Client: My target is a TIGR02444 family protein from Gallaecimonas: MSETFWDYCLLVYPQWEKQLLAWQQSHELDLNLYLLAAWLDEEELYLEQATWLALLSESRRIQAQWLAPYRALRHSLKGEVSQERYQELKAMELRLEREAQRQYQALVGRDPSAQDYPQNKAAGPKNLPRLKALYQLP

My starting design is a 63-residue minibinder: MRILKEFLATFTYRESRIAVRKARELADEQGDPDVRYFFRFVERAGAEADAADEANDGPRRDR

This is the structural model for those sequences.
């Protein structure tokens, strides 16, 4: 995974945190996909809709198999382990988020239509608006 | 997921037993095959931690 994408996430996340967490709760938003779409729009890269659907499908699998049960386990261990261990559980969760980002980047690299922002005649919504529509976000 | 397995291997015996029990309870609530996959991963990490603790022959915490 590009260090640039992770650095972008660190830069913008504090500003967007409240909204993104609310959408995670209300719409099961994968914050990594939102950040990826925003970053790709900043980089003027366009992913085909089929690639976004594959990313969404992979996100739902990773969330169900790893991240959601890990978070549930972490919360259930609060008060059962030392405060130091609990902080380590939170840090490990962040590492798992980075692993998910790496898997999403692999799918991005498979898009055979990697191209710059679409020209006038091919113009349509950028990545982030299309992802928001898939999640039914305002 | 080697980093998660390595992390769970740092748990004490007591922590591993608690983590496995909590994971099993959560899996039972869901019935989801993906959650069961995660549960087996946690259970395996707990078994490996138990084996490592016995091999070290060191003083046991909370015993």
């Amino acid at each position: 995974m590009s260090e640039t994408f992770w650095d972008y996430c660190l830069l913008v996340y504090p500003q967007w945190e409240k909204q993104l967490l609310a959408w995670q709760q209300s719409h099961e938003l994968d914050l990594n996909l939102y950040l990826l779409a925003a970053w790709l729009d900043e980089e003027e890269l366009y992913l085909e809709q089929a690639t976004w659907l594959a990313l969404l499908s992979e996100s739902r699998r990773i969330q169900a198999q790893w991240l959601a049960p890990y978070r549930a386990l972490r919360h259930s261990l609060k008060g059962e382990v030392s405060q130091e261990r609990y902080q380590e559980l939170k840090a490990m969760e962040l590492r798992l988020e980075r692993e998910a980002q790496r898997q999403y980047q692999a799918l991005v690299g498979r898009d055979p239509s990697a191209q710059d922002y679409p020209q006038n005649k091919a113009a349509g919504p950028k990545n982030l608006p299309r992802l928001k529509a898939l999640y039914q976000l305002p | 997921m080697r980093i998660l397995k390595e992390f769970l291997a740092t748990f004490t015996y007591r922590e591993s037993r608690i983590a496995v029990r909590k994971a099993r309870e959560l899996a039972d609530e869901q019935g989801d095959p993906d959650v069961r996959y995660f549960f087996r991963f946690v259970e395996r990490a707990g078994a490996e931690a138990d084996a490592a603790d016995e091999a070290n022959d060191g003083p046991r915490r909370d015993r």

Where does it sit?

Consultant: On a mostly helical site, where the target's Trp66, Pro69, Tyr70, Leu73, Leu89, Met92 and Leu96 offer hydrophobic surface alongside charged Glu80, Arg85 and Glu88. All the structures and binding effects here are computed rather than measured. The starting design is our first reference, and each step modifies the current reference and is compared with it.

Client: What is the impact of changing the binder's methionine 1 to leucine and phenylalanine 38 to methionine?

Consultant: Met1 touches the target's Trp66, Leu96 and Glu99; Phe38, in helix 3, meets target Trp66, Pro69, Tyr70 and Leu73. Predicted binding decreases. No reliable pose emerges, and this step cannot separate the substitutions.

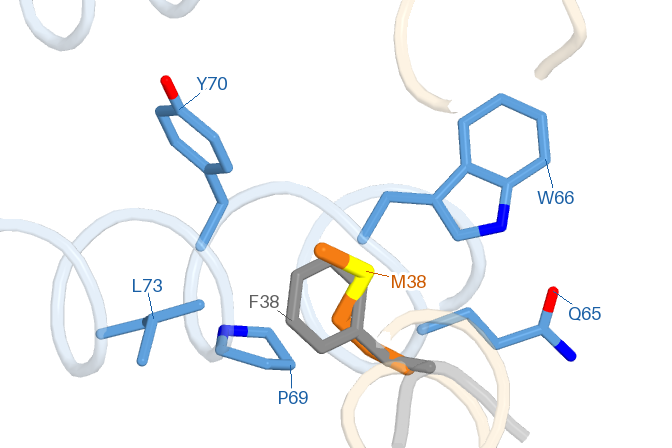
Phenylalanine 38 to methionine, old side chain gray and new orange, with target residues including Trp66 and Tyr70 in blue. Each close-up shows one of several predicted models, with close polar atoms joined by dashes; a bond that most other predictions lack is treated as absent in the text.

Client: Does methionine 1 to leucine alone make a weaker binder?

Consultant: Met1 reaches from the chain's tip to target Trp66, Leu96 and Glu99. Yes, it is predicted weaker. Leucine keeps only Trp66, probably lacking methionine's reach, although the binder's Ala19 picks up target Leu77.

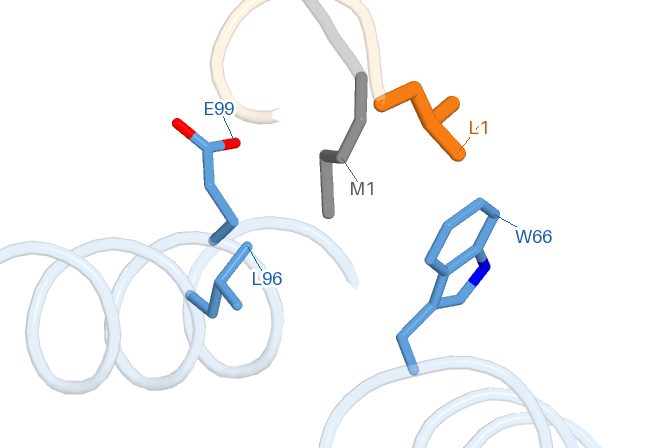
Methionine 1 to leucine, with target Trp66, Leu96 and Glu99.

Client: What would you anticipate from phenylalanine 38 to leucine?

Consultant: That replaces the ring lying against target Trp66, Pro69, Tyr70 and Leu73. I expect a large decline. The variant cannot be placed confidently; leucine may be too small to cover this patch.

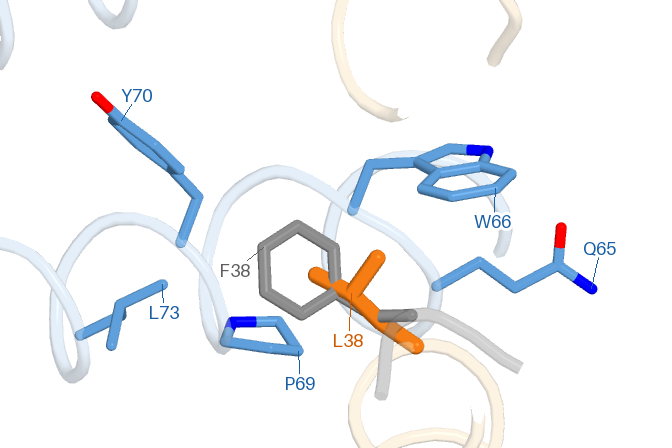
Phenylalanine 38 to leucine, with target Trp66, Pro69, Tyr70 and Leu73.

Client: Is valine 42 to tryptophan worth synthesizing for tighter binding?

Consultant: Val42, in helix 3, only grazes target Leu73. No, predicted binding is worse. Tryptophan rests against Leu73 and some contacts appear elsewhere, but others with target Ala72, Glu80 and Arg95 disappear. Its bulk may shift the binder.

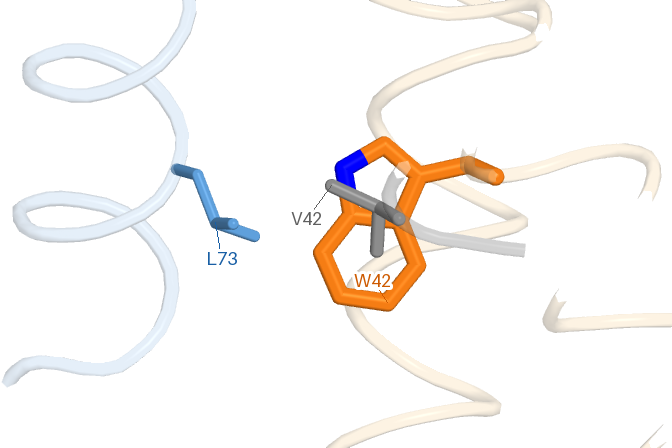
Valine 42 to tryptophan, with target Leu73.

Client: How does phenylalanine 38 to tyrosine affect binding?

Consultant: This adds a hydroxyl to the ring covering the target's patch from Trp66 to Leu73. Modelled binding decreases. Tyrosine meets target Gln65 and Trp66 but leaves Pro69, Tyr70 and Leu73, and other contacts rearrange. The polar group probably suits that patch poorly.

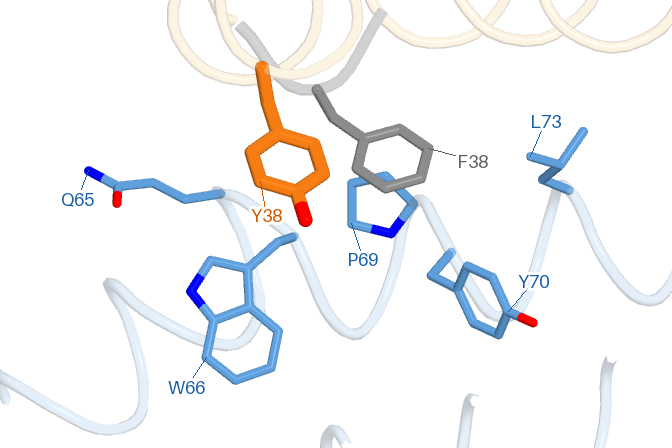
Phenylalanine 38 to tyrosine, with target Gln65, Trp66, Pro69, Tyr70 and Leu73.

Client: Would phenylalanine 7 to aspartate weaken it?

Consultant: Phe7, in helix 1, lies against target Glu88, Leu89 and Met92. Yes, the prediction is much weaker, with no dependable pose. Aspartate likely forfeits hydrophobic packing while bringing a like charge toward Glu88.

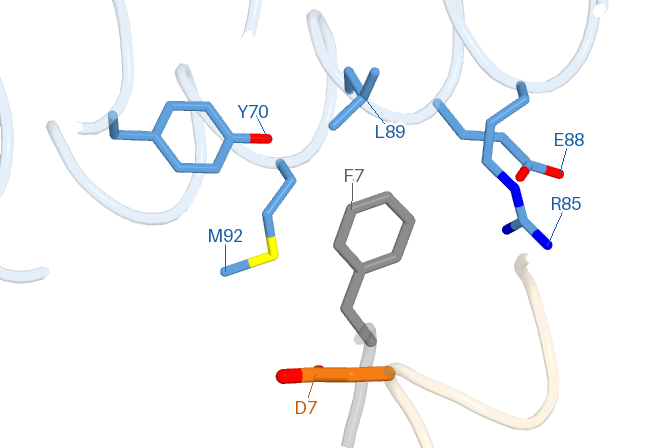
Phenylalanine 7 to aspartate, overlaid on the reference pose, with target Glu88, Leu89 and Met92.

Client: What should I expect from phenylalanine 7 to valine with phenylalanine 38 to alanine?

Consultant: These rings cover the target's Met92 and Trp66 regions, respectively. Expect a steep decline. No convincing complex emerges, plausibly because small side chains leave both patches unfilled.

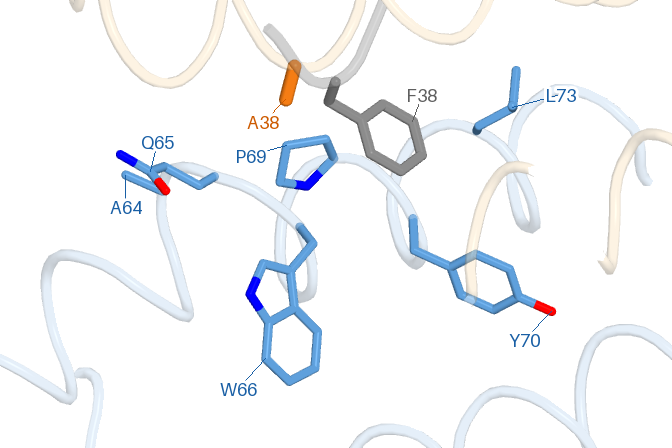
Phenylalanine 38 to alanine, with target Trp66, Pro69, Tyr70 and Leu73.

Client: Is aspartate 34 to asparagine with aspartate 57 to glycine worth making?

Consultant: Asp34, in helix 3, touches target Ala64 and Gln65; Asp57, in a loop, has no lasting target contact. Likely yes: predicted binding improves, and this becomes the reference. Asn34 keeps the same partners and Gly57 gains none, so contacts don't explain it. Shedding negative charge might help, but neither substitution can be credited alone.

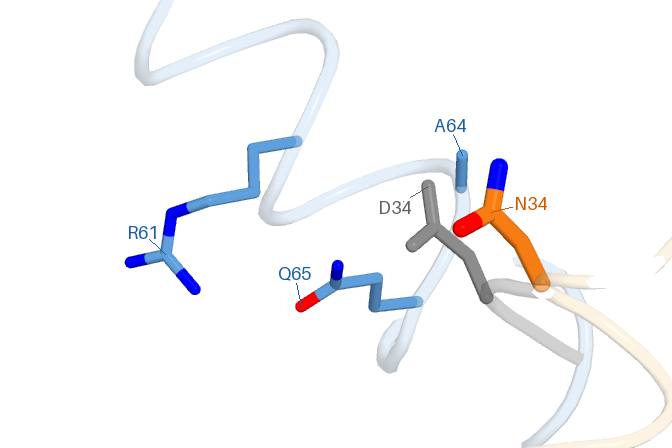
Aspartate 34 to asparagine, with target Arg61, Ala64 and Gln65.

Client: What does phenylalanine 11 to leucine do?

Consultant: Phe11, in the loop after helix 1, leans on target Arg85. Computed binding falls sharply. Leucine still touches Arg85, so perhaps what matters is a flat aromatic face against the arginine.

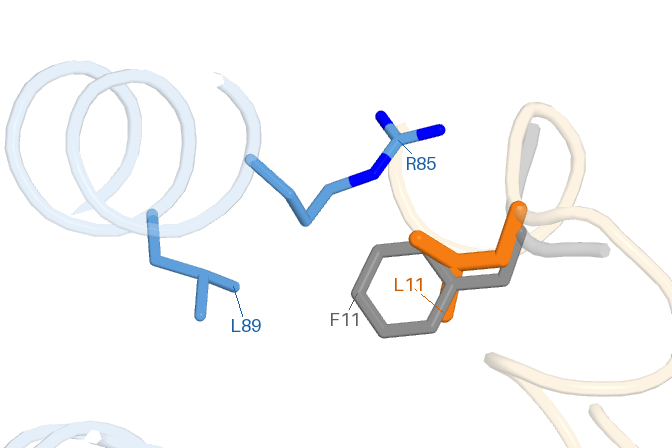
Phenylalanine 11 to leucine, with target Arg85 and Leu89.

Client: Is the binder weaker with isoleucine 18 to asparagine plus phenylalanine 38 to leucine?

Consultant: Ile18, in helix 2, brushes target Leu77 and Glu80, while Phe38 covers the target's Trp66 patch. Yes, it is predicted far weaker, and its placement is uncertain. Leu38 alone was very costly earlier, so Asn18 need not be responsible.

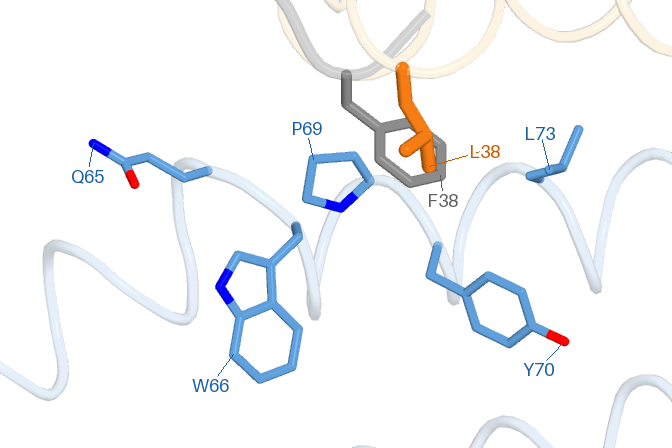
Phenylalanine 38 to leucine, with target Gln65, Trp66, Tyr70 and Leu73.

Client: What outcome do you foresee for alanine 19 to lysine?

Consultant: Ala19, in helix 2, lightly touches target Leu73 and Leu77. A large decline is predicted. Without a trustworthy pose, I can only infer that a long, charged side chain fits badly beside those leucines.

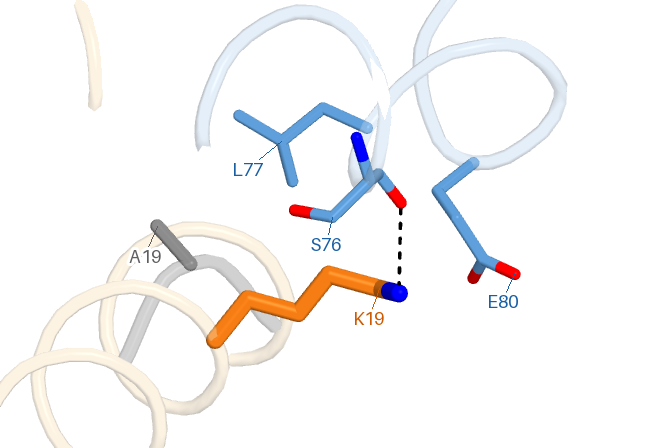
Alanine 19 to lysine, with target Ser76, Leu77 and Glu80.

Client: Should I synthesize leucine 4 to glutamate with threonine 12 to tyrosine?

Consultant: Leu4, in helix 1, nestles against target Trp66, Tyr70 and Met92; Thr12, in helix 2, skims target Arg85. No, expected binding is much worse. The pose is unresolved. Burying a charge at position 4 is a plausible cause, though Tyr12 may contribute.

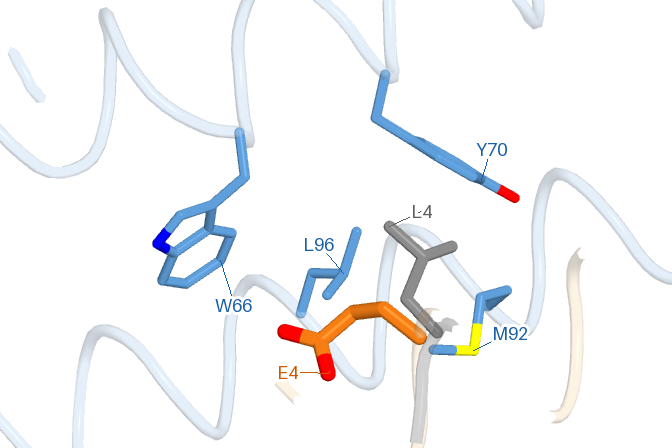
Leucine 4 to glutamate, with target Trp66, Tyr70, Met92 and Leu96.

Client: What is the effect of leucine 26 to valine?

Consultant: Leu26, in helix 2, spans target Ala72 and Leu73. Predicted binding decreases. Valine holds only Ala72, apparently too short to reach both.

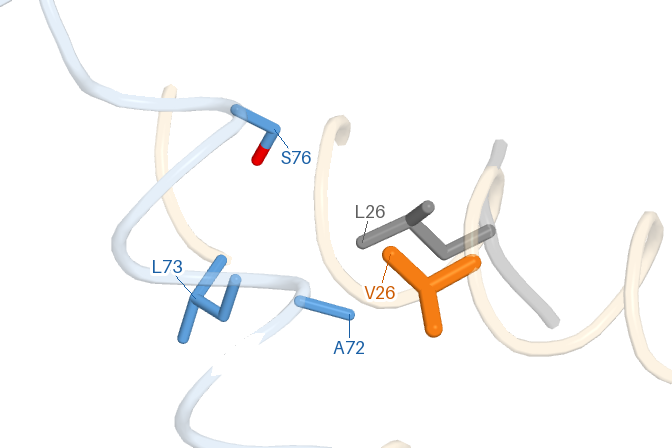
Leucine 26 to valine, with target Ala72, Leu73 and Ser76.

Client: Does phenylalanine 11 to aspartate weaken binding?

Consultant: This again replaces the ring against target Arg85. Yes, modelled binding is far weaker, with no settled pose. Aspartate could in principle pair with arginine, but this result, like leucine's, suggests the position needs its ring.

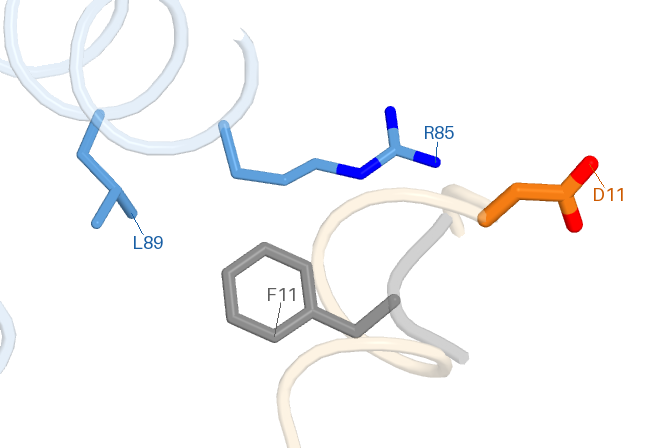
Phenylalanine 11 to aspartate, with target Arg85 and Leu89.

Client: What would you anticipate from leucine 4 to tyrosine with phenylalanine 7 to tyrosine?

Consultant: Both touch target Met92, with Leu4 also against target Trp66 and Tyr70, and Phe7 against Glu88 and Leu89. I expect a severe decline. No clear arrangement emerges; extra bulk, buried hydroxyls or both may disrupt helix 1's fit.

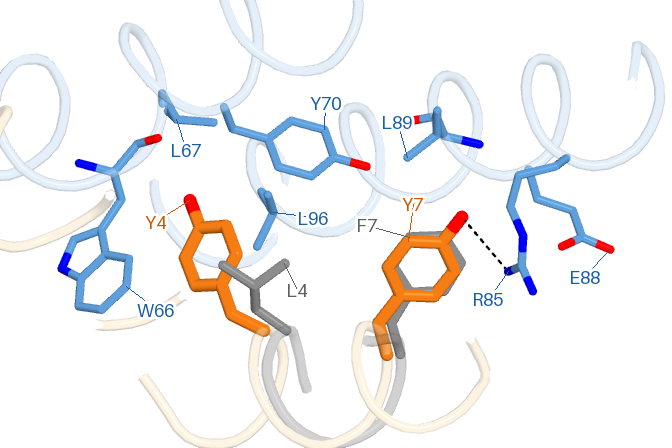
Leucine 4 and phenylalanine 7 to tyrosine, with target Trp66, Tyr70, Glu88 and Leu89.

Client: Is phenylalanine 7 to glutamine a worthwhile route to tighter binding?

Consultant: Phe7's target partners are Glu88, Leu89 and Met92. No, predicted binding is far worse, without a reliable pose. Glutamine is neutral, so losing the hydrophobic ring probably explains much of aspartate's result too.

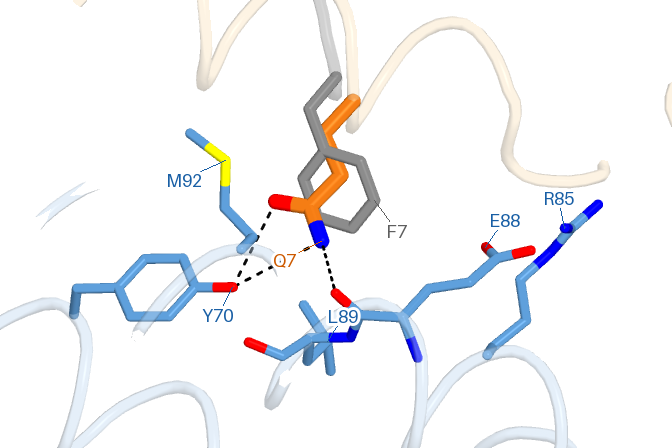
Phenylalanine 7 to glutamine, with target Glu88, Leu89 and Met92.

Client: How does phenylalanine 39 to threonine change binding?

Consultant: Phe39, in helix 3, makes no consistent target contact. Predicted binding increases, and this becomes the reference, retaining Asn34 and Gly57. Threonine makes no consistent contact either, so the effect may be indirect, perhaps through the binder's own packing.

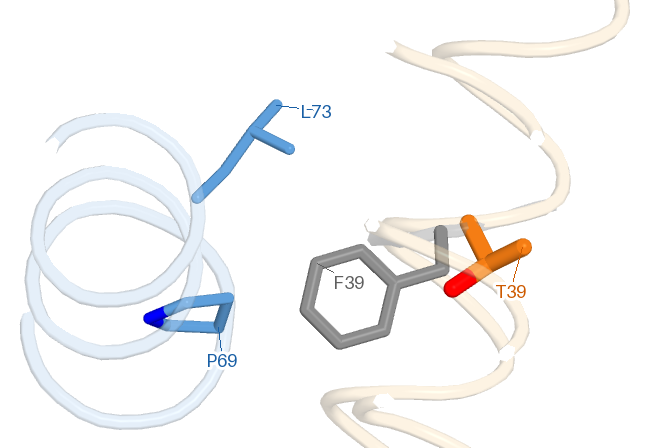
Phenylalanine 39 to threonine, with target Pro69 and Leu73.

Client: Would alanine 23 to tyrosine with phenylalanine 41 to isoleucine give a weaker binder?

Consultant: Ala23, in helix 2, just reaches target Leu73; Phe41, in helix 3, rests on target Trp66. Yes, much weaker in the prediction. Tyr23 meets target Pro69 and Leu73, but Ile41 loses Trp66. Despite gains around helix 1, the binder's Lys22 leaves target Leu77 and Glu80, and its Leu26 leaves target Ala72. Crowding, the missing ring or both could be responsible.

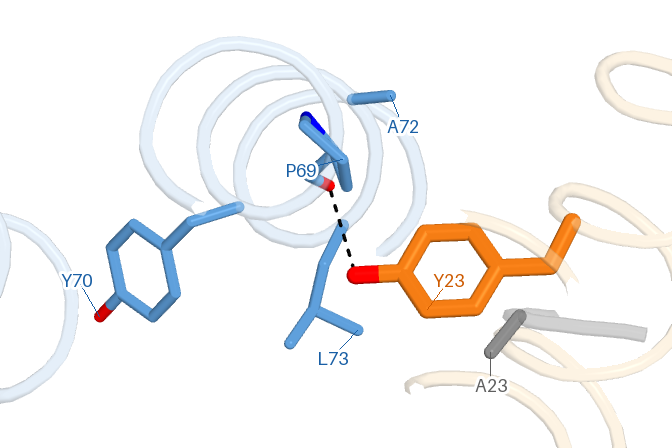
Alanine 23 to tyrosine, with target Pro69, Tyr70, Ala72 and Leu73.

Client: Which design ranks highest overall?

Consultant: The one carrying Asn34, Thr39 and Gly57, predicted to bind far better than the start: MRILKEFLATFTYRESRIAVRKARELADEQGDPNVRYFTRFVERAGAEADAADEANGGPRRDR

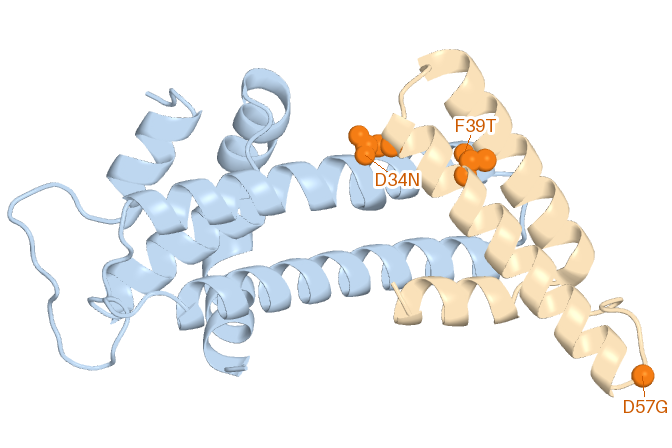
The final complex, target pale blue and binder pale orange, with side chains that differ from the start as orange spheres.

Client: So what does this target want from a binder?

Consultant: The predictions favor phenylalanine at binder positions 7, 11 and 38, facing the target's Leu89 and Met92, its Arg85, and its Trp66 patch, respectively. They prefer hydrophobic side chains with reach at Met1 and Leu26. Leu4 and Phe41 look worth keeping, though that evidence comes from paired substitutions.

Among the modelled polar contacts, none probed by substitution, the binder's Thr10 hydrogen-bonds to target Arg85, while its Glu15 and Lys22 form salt bridges with target Arg85 and Glu80, respectively.

The predictions also favor Thr39, and Asn34 together with Gly57. They argue against shrinking the key rings, adding polar groups to the hydrophobic face, or putting large side chains at close positions such as Ala19 and Val42.